Student: The target is the phosphohistidine phosphatase SixA, and this site mixes greasy side chains with charges and exposed backbone. How does a minibinder cover the nonpolar parts without leaving polar groups stranded?

Target sequence: MRRLMLLRHAKTETDAPSGRDQDRRLDDRGHKDAARMGDWIATHPPFPDTVLVSHAARARQTWDIAWEAMKDRVPPPQVEILPELYGADPAVILDTIRTATAPADPKQLLLVGHNPGMHEVALMLIGGGDPDGAKALGHNLPTAGLAIFDFDVKDWDDVAYRRGKLVLFVSPKLLR

Starting binder: QSDFESDEEWKFQKELMRIVLRHRLAENGAKSYDELTDDQKAELNKIVGDFFGSPQDAAALLRQ

Backbone model:
Amino acid sequence: MRRLMLLRHAKTETDAPSGRDQDRRLDDRGHKDAARMGDWIATHPPFPDTVLVSHAARARQTWDIAWEAMKDRVPPPQVEILPELYGADPAVILDTIRTATAPADPKQLLLVGHNPGMHEVALMLIGGGDPDGAKALGHNLPTAGLAIFDFDVKDWDDVAYRRGKLVLFVSPKLLR
Amino acid sequence: QSDFESDEEWKFQKELMRIVLRHRLAENGAKSYDELTDDQKAELNKIVGDFFGSPQDAAALLRQ
Repeated sequence: MRRLMLLRHAKTETDAPSGRDQDRRLDDRGHKDAARMGDWIATHPPFPDTVLVSHAARARQTWDIAWEAMKDRVPPPQVEILPELYGADPAVILDTIRTATAPADPKQLLLVGHNPGMHEVALMLIGGGDPDGAKALGHNLPTAGLAIFDFDVKDWDDVAYRRGKLVLFVSPKLLR
Repeated sequence: QSDFESDEEWKFQKELMRIVLRHRLAENGAKSYDELTDDQKAELNKIVGDFFGSPQDAAALLRQ
């Protein structure tokens, strides 16, 4: 059994002072939502063993703020910043998941990334589970939205489309 | 590659793929499949083929 957690970065400011998209930071709501999702993760074990984060400022901030909310209650995961997750297509995201075995071989894997690729791969992984969650996810994966999948596999490289059991779909809006 | 287990499950998976394909049309600034370039059409058909594990027709899915 392997657990995959897909988290879209939280809400951002429209522009960055640098003018570069990758430097856009979270806005005030994004900070609050990231902390809220960190608190949610800290109260719903099992916890991530490995976290793979897009190198974009907004994704790194989302994880850093979530981790601040978790760190007194949750063992520290291995955290990797991956440039390839920035604006990644579903195929790239799936490849990233499938190569997560080495060296950490996590049982619970968290990715922090971007739409449309995160939303698309989340939909494409659904093979069963919560039908109401799947319907809601079909509508949108909002900022700071979290989709949780279980795979009955021995290795991450056995993860494939249509094989994920959607366990839960949660977002800051749904938690209010 | 296995057969689909039920007619209802097959319909559901097709609907999920239509959502993905509609996102791709919008990302390419296209209102329909026919407005895509040949390279963009090939990309959509690859996505659908990868998803189902066999060659599929993205244009046919978008019409449904």

Tutor: It lays two helices against the target's helical stretch P116 to M124 and nearby loops carrying D89, I126, Y161 and R162. Every structure and outcome here is predicted, not measured. A variant replaces the incumbent, our best design so far, only by outranking it.

Student: Is Q13->R, in the binder's first helix, likely to hurt the interaction?

Tutor: Yes, predicted binding weakens. Q13 rests against the target's R162. Arginine adds hydrogen bonds to the backbone of target I126 and G127, but brings its positive charge close to R162, and that repulsion may outweigh them.

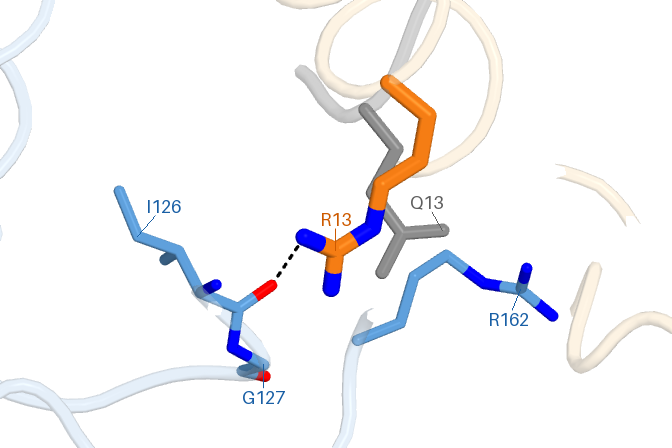
Q13->R near target I126, G127 and R162, with the old side chain gray, the new one orange and target residues blue. Only one of the repeated predictions is pictured each time, with dashes for its possible hydrogen bonds; the text follows the consensus of the predictions, so the two can differ.

Student: I'm tempted to drop I19->Q + F51->I. Would I miss a better binder?

Tutor: No, drop it; modelled binding declines sharply. In the first helix, I19 lies against target L123 and G138, which glutamine only grazes. In the second, isoleucine keeps F51's packing with target M124, Y161 and R162 but loses its backbone hydrogen bond to R162. Either substitution could be responsible.

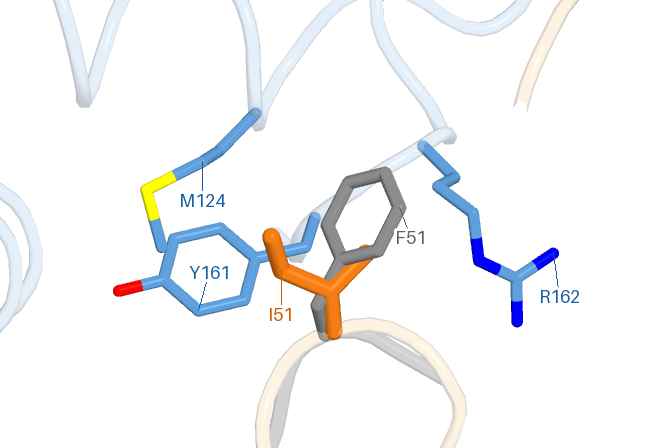
F51->I beside target M124, Y161 and R162.

Student: True or false: with V20->P, the binder no longer matches the incumbent.

Tutor: True, it is predicted to bind less well. V20 nestles among target E120, L123 and M124. Proline loses L123, and the salt bridge from binder R24 to target D89 also goes. Lacking a backbone NH, proline probably disturbs the first helix.

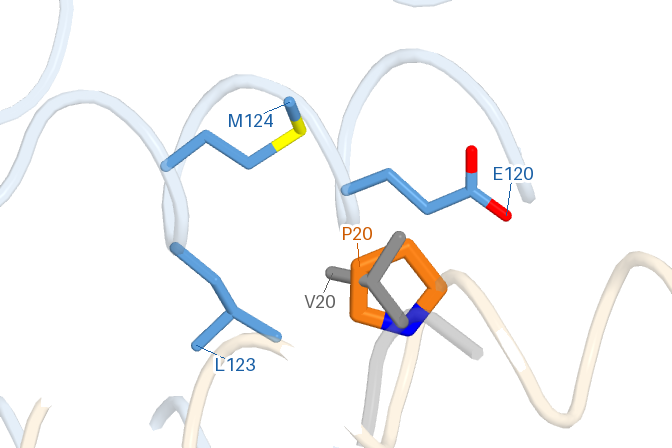
V20->P among target E120, L123 and M124.

Student: Say we engineer in F12->M. Gain, loss or no real change?

Tutor: No real change in predicted binding. F12, early in the first helix, covers target I126 and A134, while methionine just brushes I126. The ring's contacts seem to contribute little.

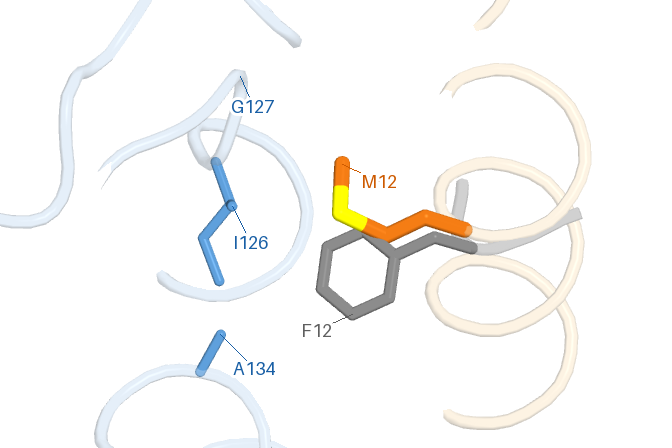
F12->M near target I126, G127 and A134.

Student: What's the likely effect of R24->Q + F51->V?

Tutor: Likely no real change in binding. Binder R24 forms salt bridges with target D89 and E120; glutamine keeps only a hydrogen bond to E120. Valine retains F51's packing partners without the backbone hydrogen bond. Meanwhile binder Q13 bonds to the target's I126 backbone and binder D50 meets target Y161, which may compensate.

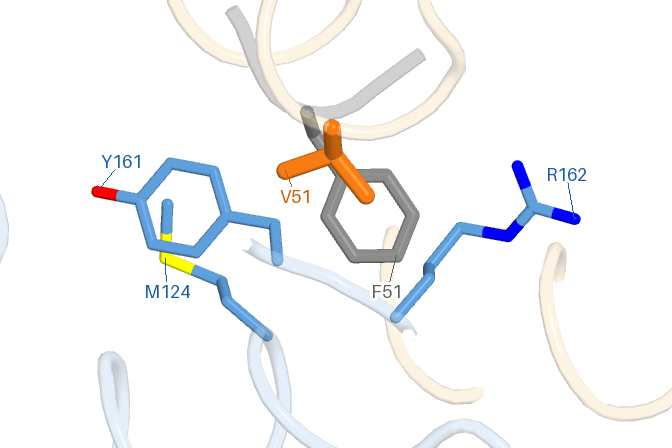
F51->V against target M124, Y161 and R162.

Student: Is F52->A likely to hurt?

Tutor: No, the modelled interaction stays about as strong. F52, in the second helix, makes a backbone hydrogen bond to target R162, whereas alanine has no lasting contact. The binder shifts, and its E9 forms a salt bridge with R162, perhaps offsetting the loss.

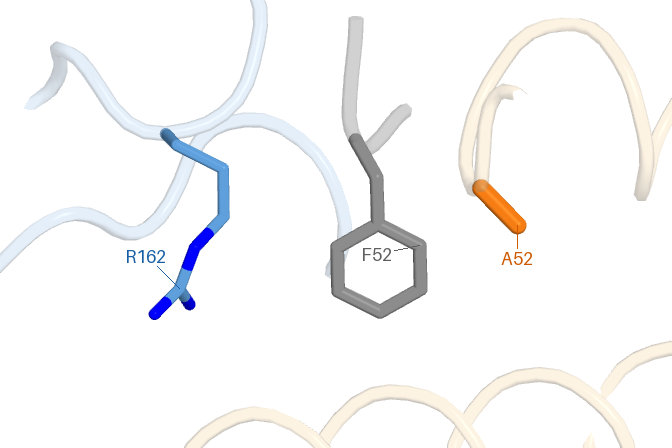
F52->A near target R162.

Student: Would dropping R24->K + E43->K mean missing a better binder?

Tutor: No, it is expected to bind about the same. Lysine preserves R24's salt bridges. Replacing E43 in the second helix removes a negative charge near target D89, but K43 finds no steady partner, and binder E27 now approaches D89. One repulsion may simply replace another.

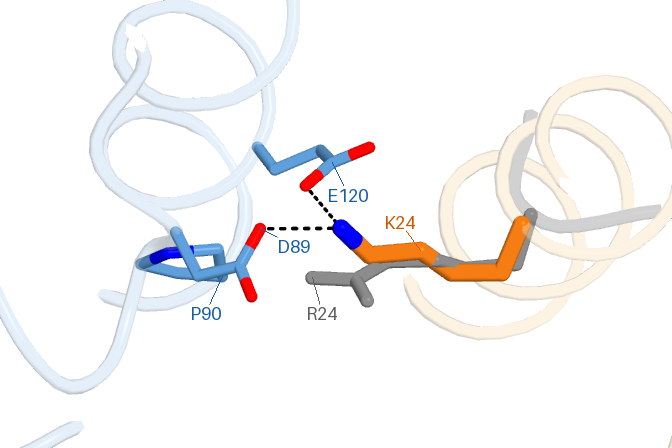
R24->K near target D89, P90 and E120.

Student: True or false: with I19->L, the binder falls short of the incumbent.

Tutor: True, predicted binding is weaker. Leucine still reaches target G138 but loses L123, and binder H23 moves from target H119 to P116. The two side chains are similarly greasy, so their shape probably matters in these surroundings.

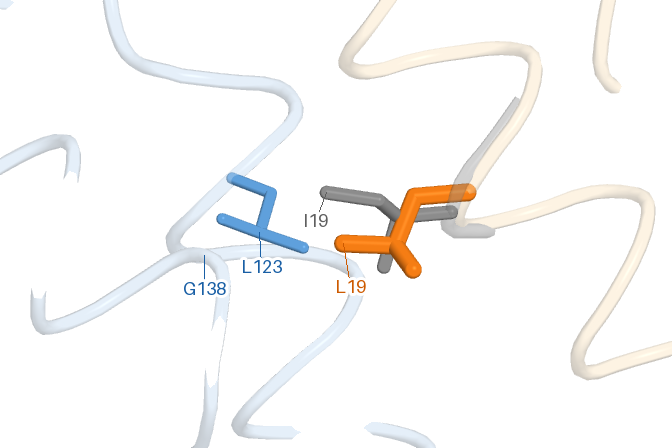
I19->L beside target L123 and G138.

Student: Suppose we introduce I47->M. Gain, loss or neither?

Tutor: A predicted gain, so this becomes the incumbent. I47, in the second helix, only skims target M124. The longer, flexible methionine lightly touches P90 and E120 too. Binder Q13 gains a hydrogen bond to the target's I126 backbone, H23 gains one to H119, and E43 no longer crowds D89, although I19 loses L123. The benefit may come from this wider settling.

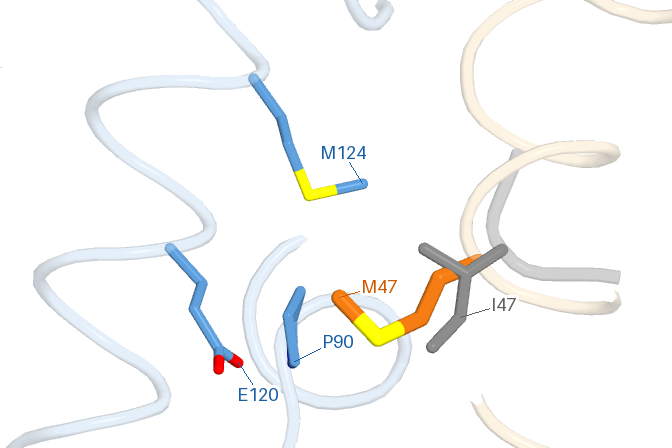
I47->M near target P90, E120 and M124.

Student: What's the likely effect of H23->Y?

Tutor: Likely a large loss in binding. H23, in the first helix, leans on target H119 and hydrogen-bonds to it. Tyrosine does both and also reaches P116 and E120, so the contacts don't explain the loss. Its bulk may fit poorly here.

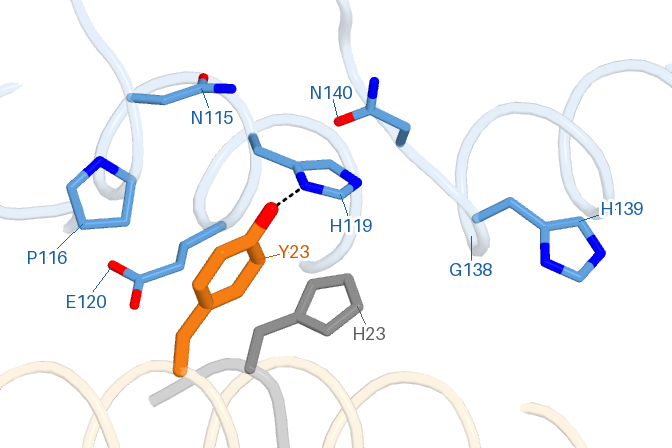
H23->Y near target P116, H119, E120 and G138.

Student: Is H23->Y + F51->V likely to hurt?

Tutor: Yes, modelled binding falls below the incumbent's. Tyrosine makes the same contacts as before, and valine keeps F51's packing but not its backbone hydrogen bond. Since tyrosine is harmful alone, it is the likelier cause.

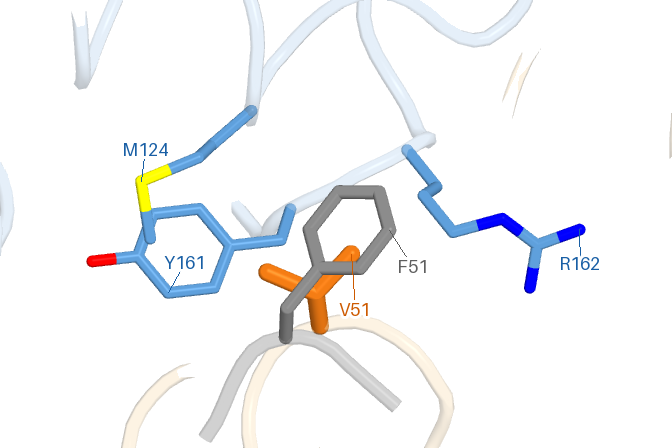
F51->V next to target M124, Y161 and R162.

Student: If I drop F51->P, do I miss a better binder?

Tutor: No, drop it; predicted binding declines steeply. F51 normally sits against target M124, Y161 and R162, but with proline the binder has no reliable placement. Proline may distort the second helix where it meets that patch.

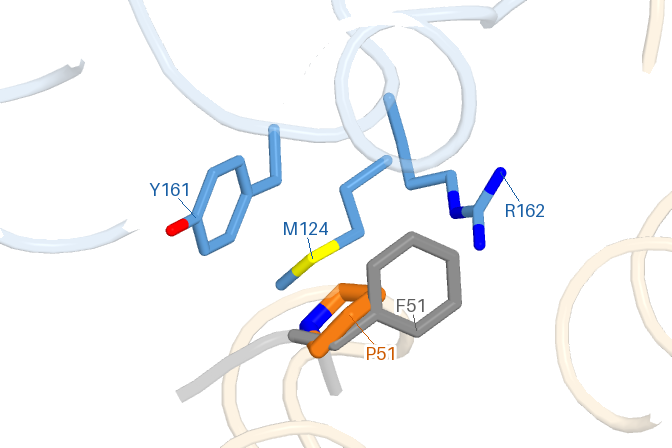
F51->P with target M124, Y161 and R162.

Student: True or false: with L16->A, the binder no longer holds on as well.

Tutor: False; it is expected to bind about as well. L16, in the first helix, contacts target I126, while alanine merely grazes L123. Binder F12 and I19 pick up target A134 and L123 respectively, so neighbours may make up the difference.

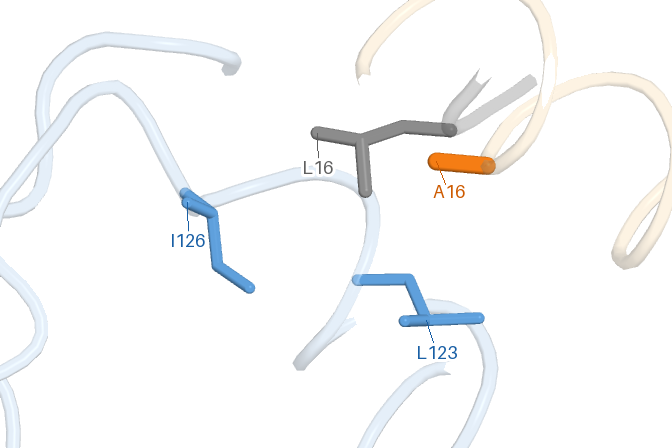
L16->A near target L123 and I126.

Student: Say we build in L16->Q + F51->Q. Gain, loss or no real change?

Tutor: A large predicted loss, with no dependable docking arrangement. Polar amides replace the nonpolar groups that meet target I126 and the M124, Y161 and R162 patch. Burying amides without partners is costly, which could explain it, but I can't apportion the blame.

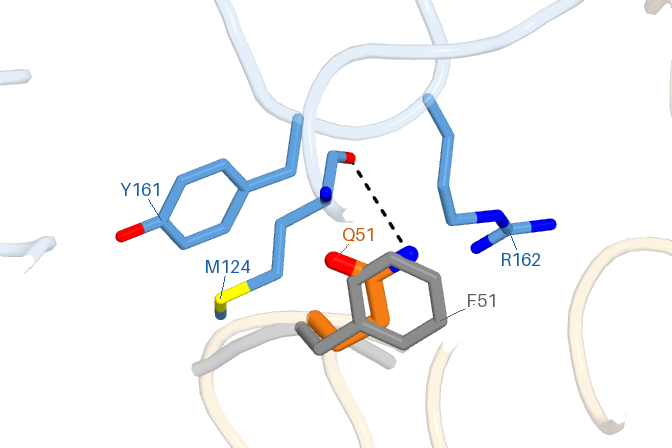
F51->Q with target M124, Y161 and R162.

Student: What should we expect from I19->L + H23->I?

Tutor: Likely a large gain in binding, and the pair joins M47 in the new incumbent. Leucine keeps I19's contact with target G138. Isoleucine gives up H23's hydrogen bond and lies against target H119 and E120, suggesting that compact nonpolar cover suits this spot. I19->L alone hurt the starting design, so I23 is tempting to credit, but no variant isolates it and the two may cooperate.

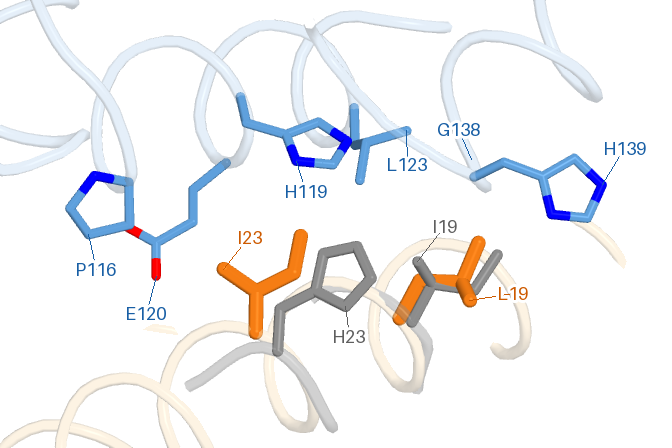
I19->L + H23->I near target H119, E120, L123 and G138.

Student: Is I23->Y likely to hurt the interaction?

Tutor: Yes, predicted binding drops sharply. Tyrosine keeps target H119, loses E120 and hydrogen-bonds to the backbone of target G138 and H139. Again its extra contacts bring no benefit, consistent with a ring too large for this position.

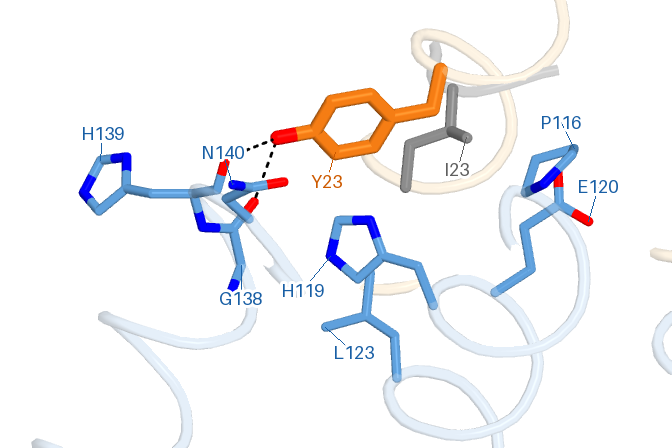
I23->Y near target H119, E120, G138 and H139.

Student: I'm tempted to drop F51->V on its own. Would I miss anything better?

Tutor: No, modelled binding is about the same. Valine keeps the packing with target M124, Y161 and R162, and this time the backbone hydrogen bond too. A smaller nonpolar side chain appears sufficient.

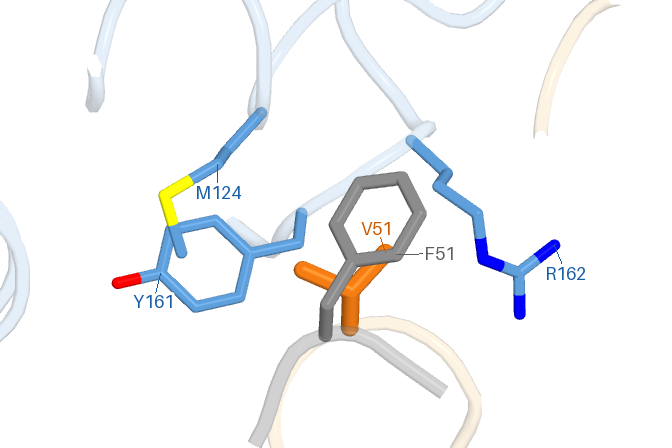
F51->V facing target M124, Y161 and R162.

Student: True or false: with L19->V, the binder no longer equals the incumbent.

Tutor: False; it is predicted to bind about as well. Valine keeps leucine's contact with target G138 and adds L123, without evident benefit. Alongside I23, either side chain seems acceptable.

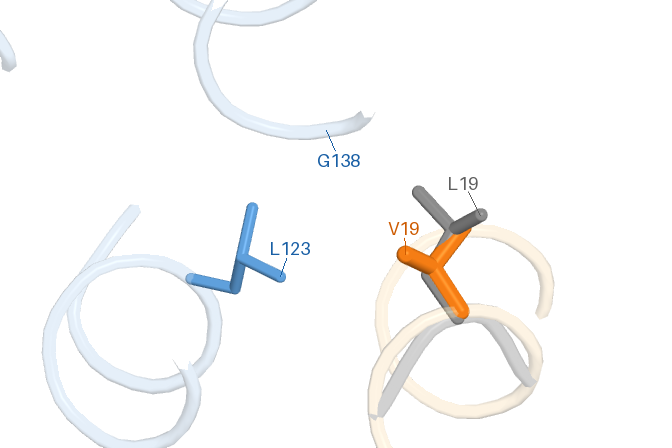
L19->V beside target L123 and G138.

Student: Which design comes out best, and what does this target want?

Tutor: The best carries I19->L + H23->I + I47->M. It is predicted to bind far better than the start, with a confidently modelled interface in which M47 rests on target P90.

Final binder: QSDFESDEEWKFQKELMRLVLRIRLAENGAKSYDELTDDQKAELNKMVGDFFGSPQDAAALLRQ

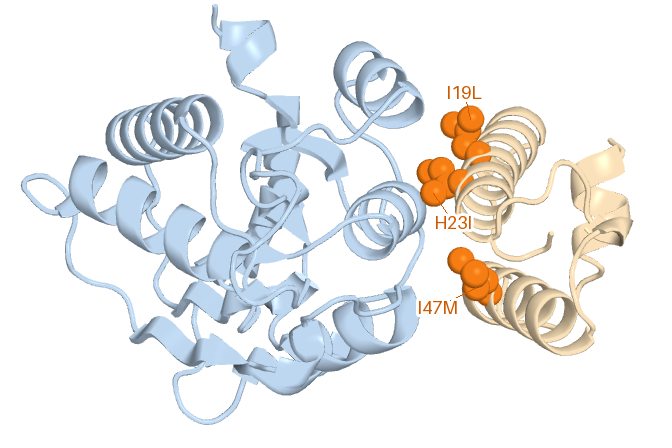
The final complex, with the target pale blue, the binder pale orange and the side chains that differ from the start as orange spheres.

Tutor: The predictions favor a nonpolar stripe along the binder's first helix: leucine or valine at 19 against target G138, valine at 20 against E120, L123 and M124, and isoleucine at 23 over H119 and E120. On the second helix they favor methionine at 47 near target P90, and phenylalanine or valine at 51 against M124, Y161 and R162. Binder positions 12, 16 and 52 tolerate smaller side chains, and the salt bridges from 24 appear negotiable.

They disfavor proline at 20 or 51, tyrosine at 23, and arginine at 13 beside target R162. Glutamine at 16, 19 or 51 is suspect, though seen only in combinations. Overall, they favor well-fitted nonpolar side chains on intact helices over added bulk or extra hydrogen bonds.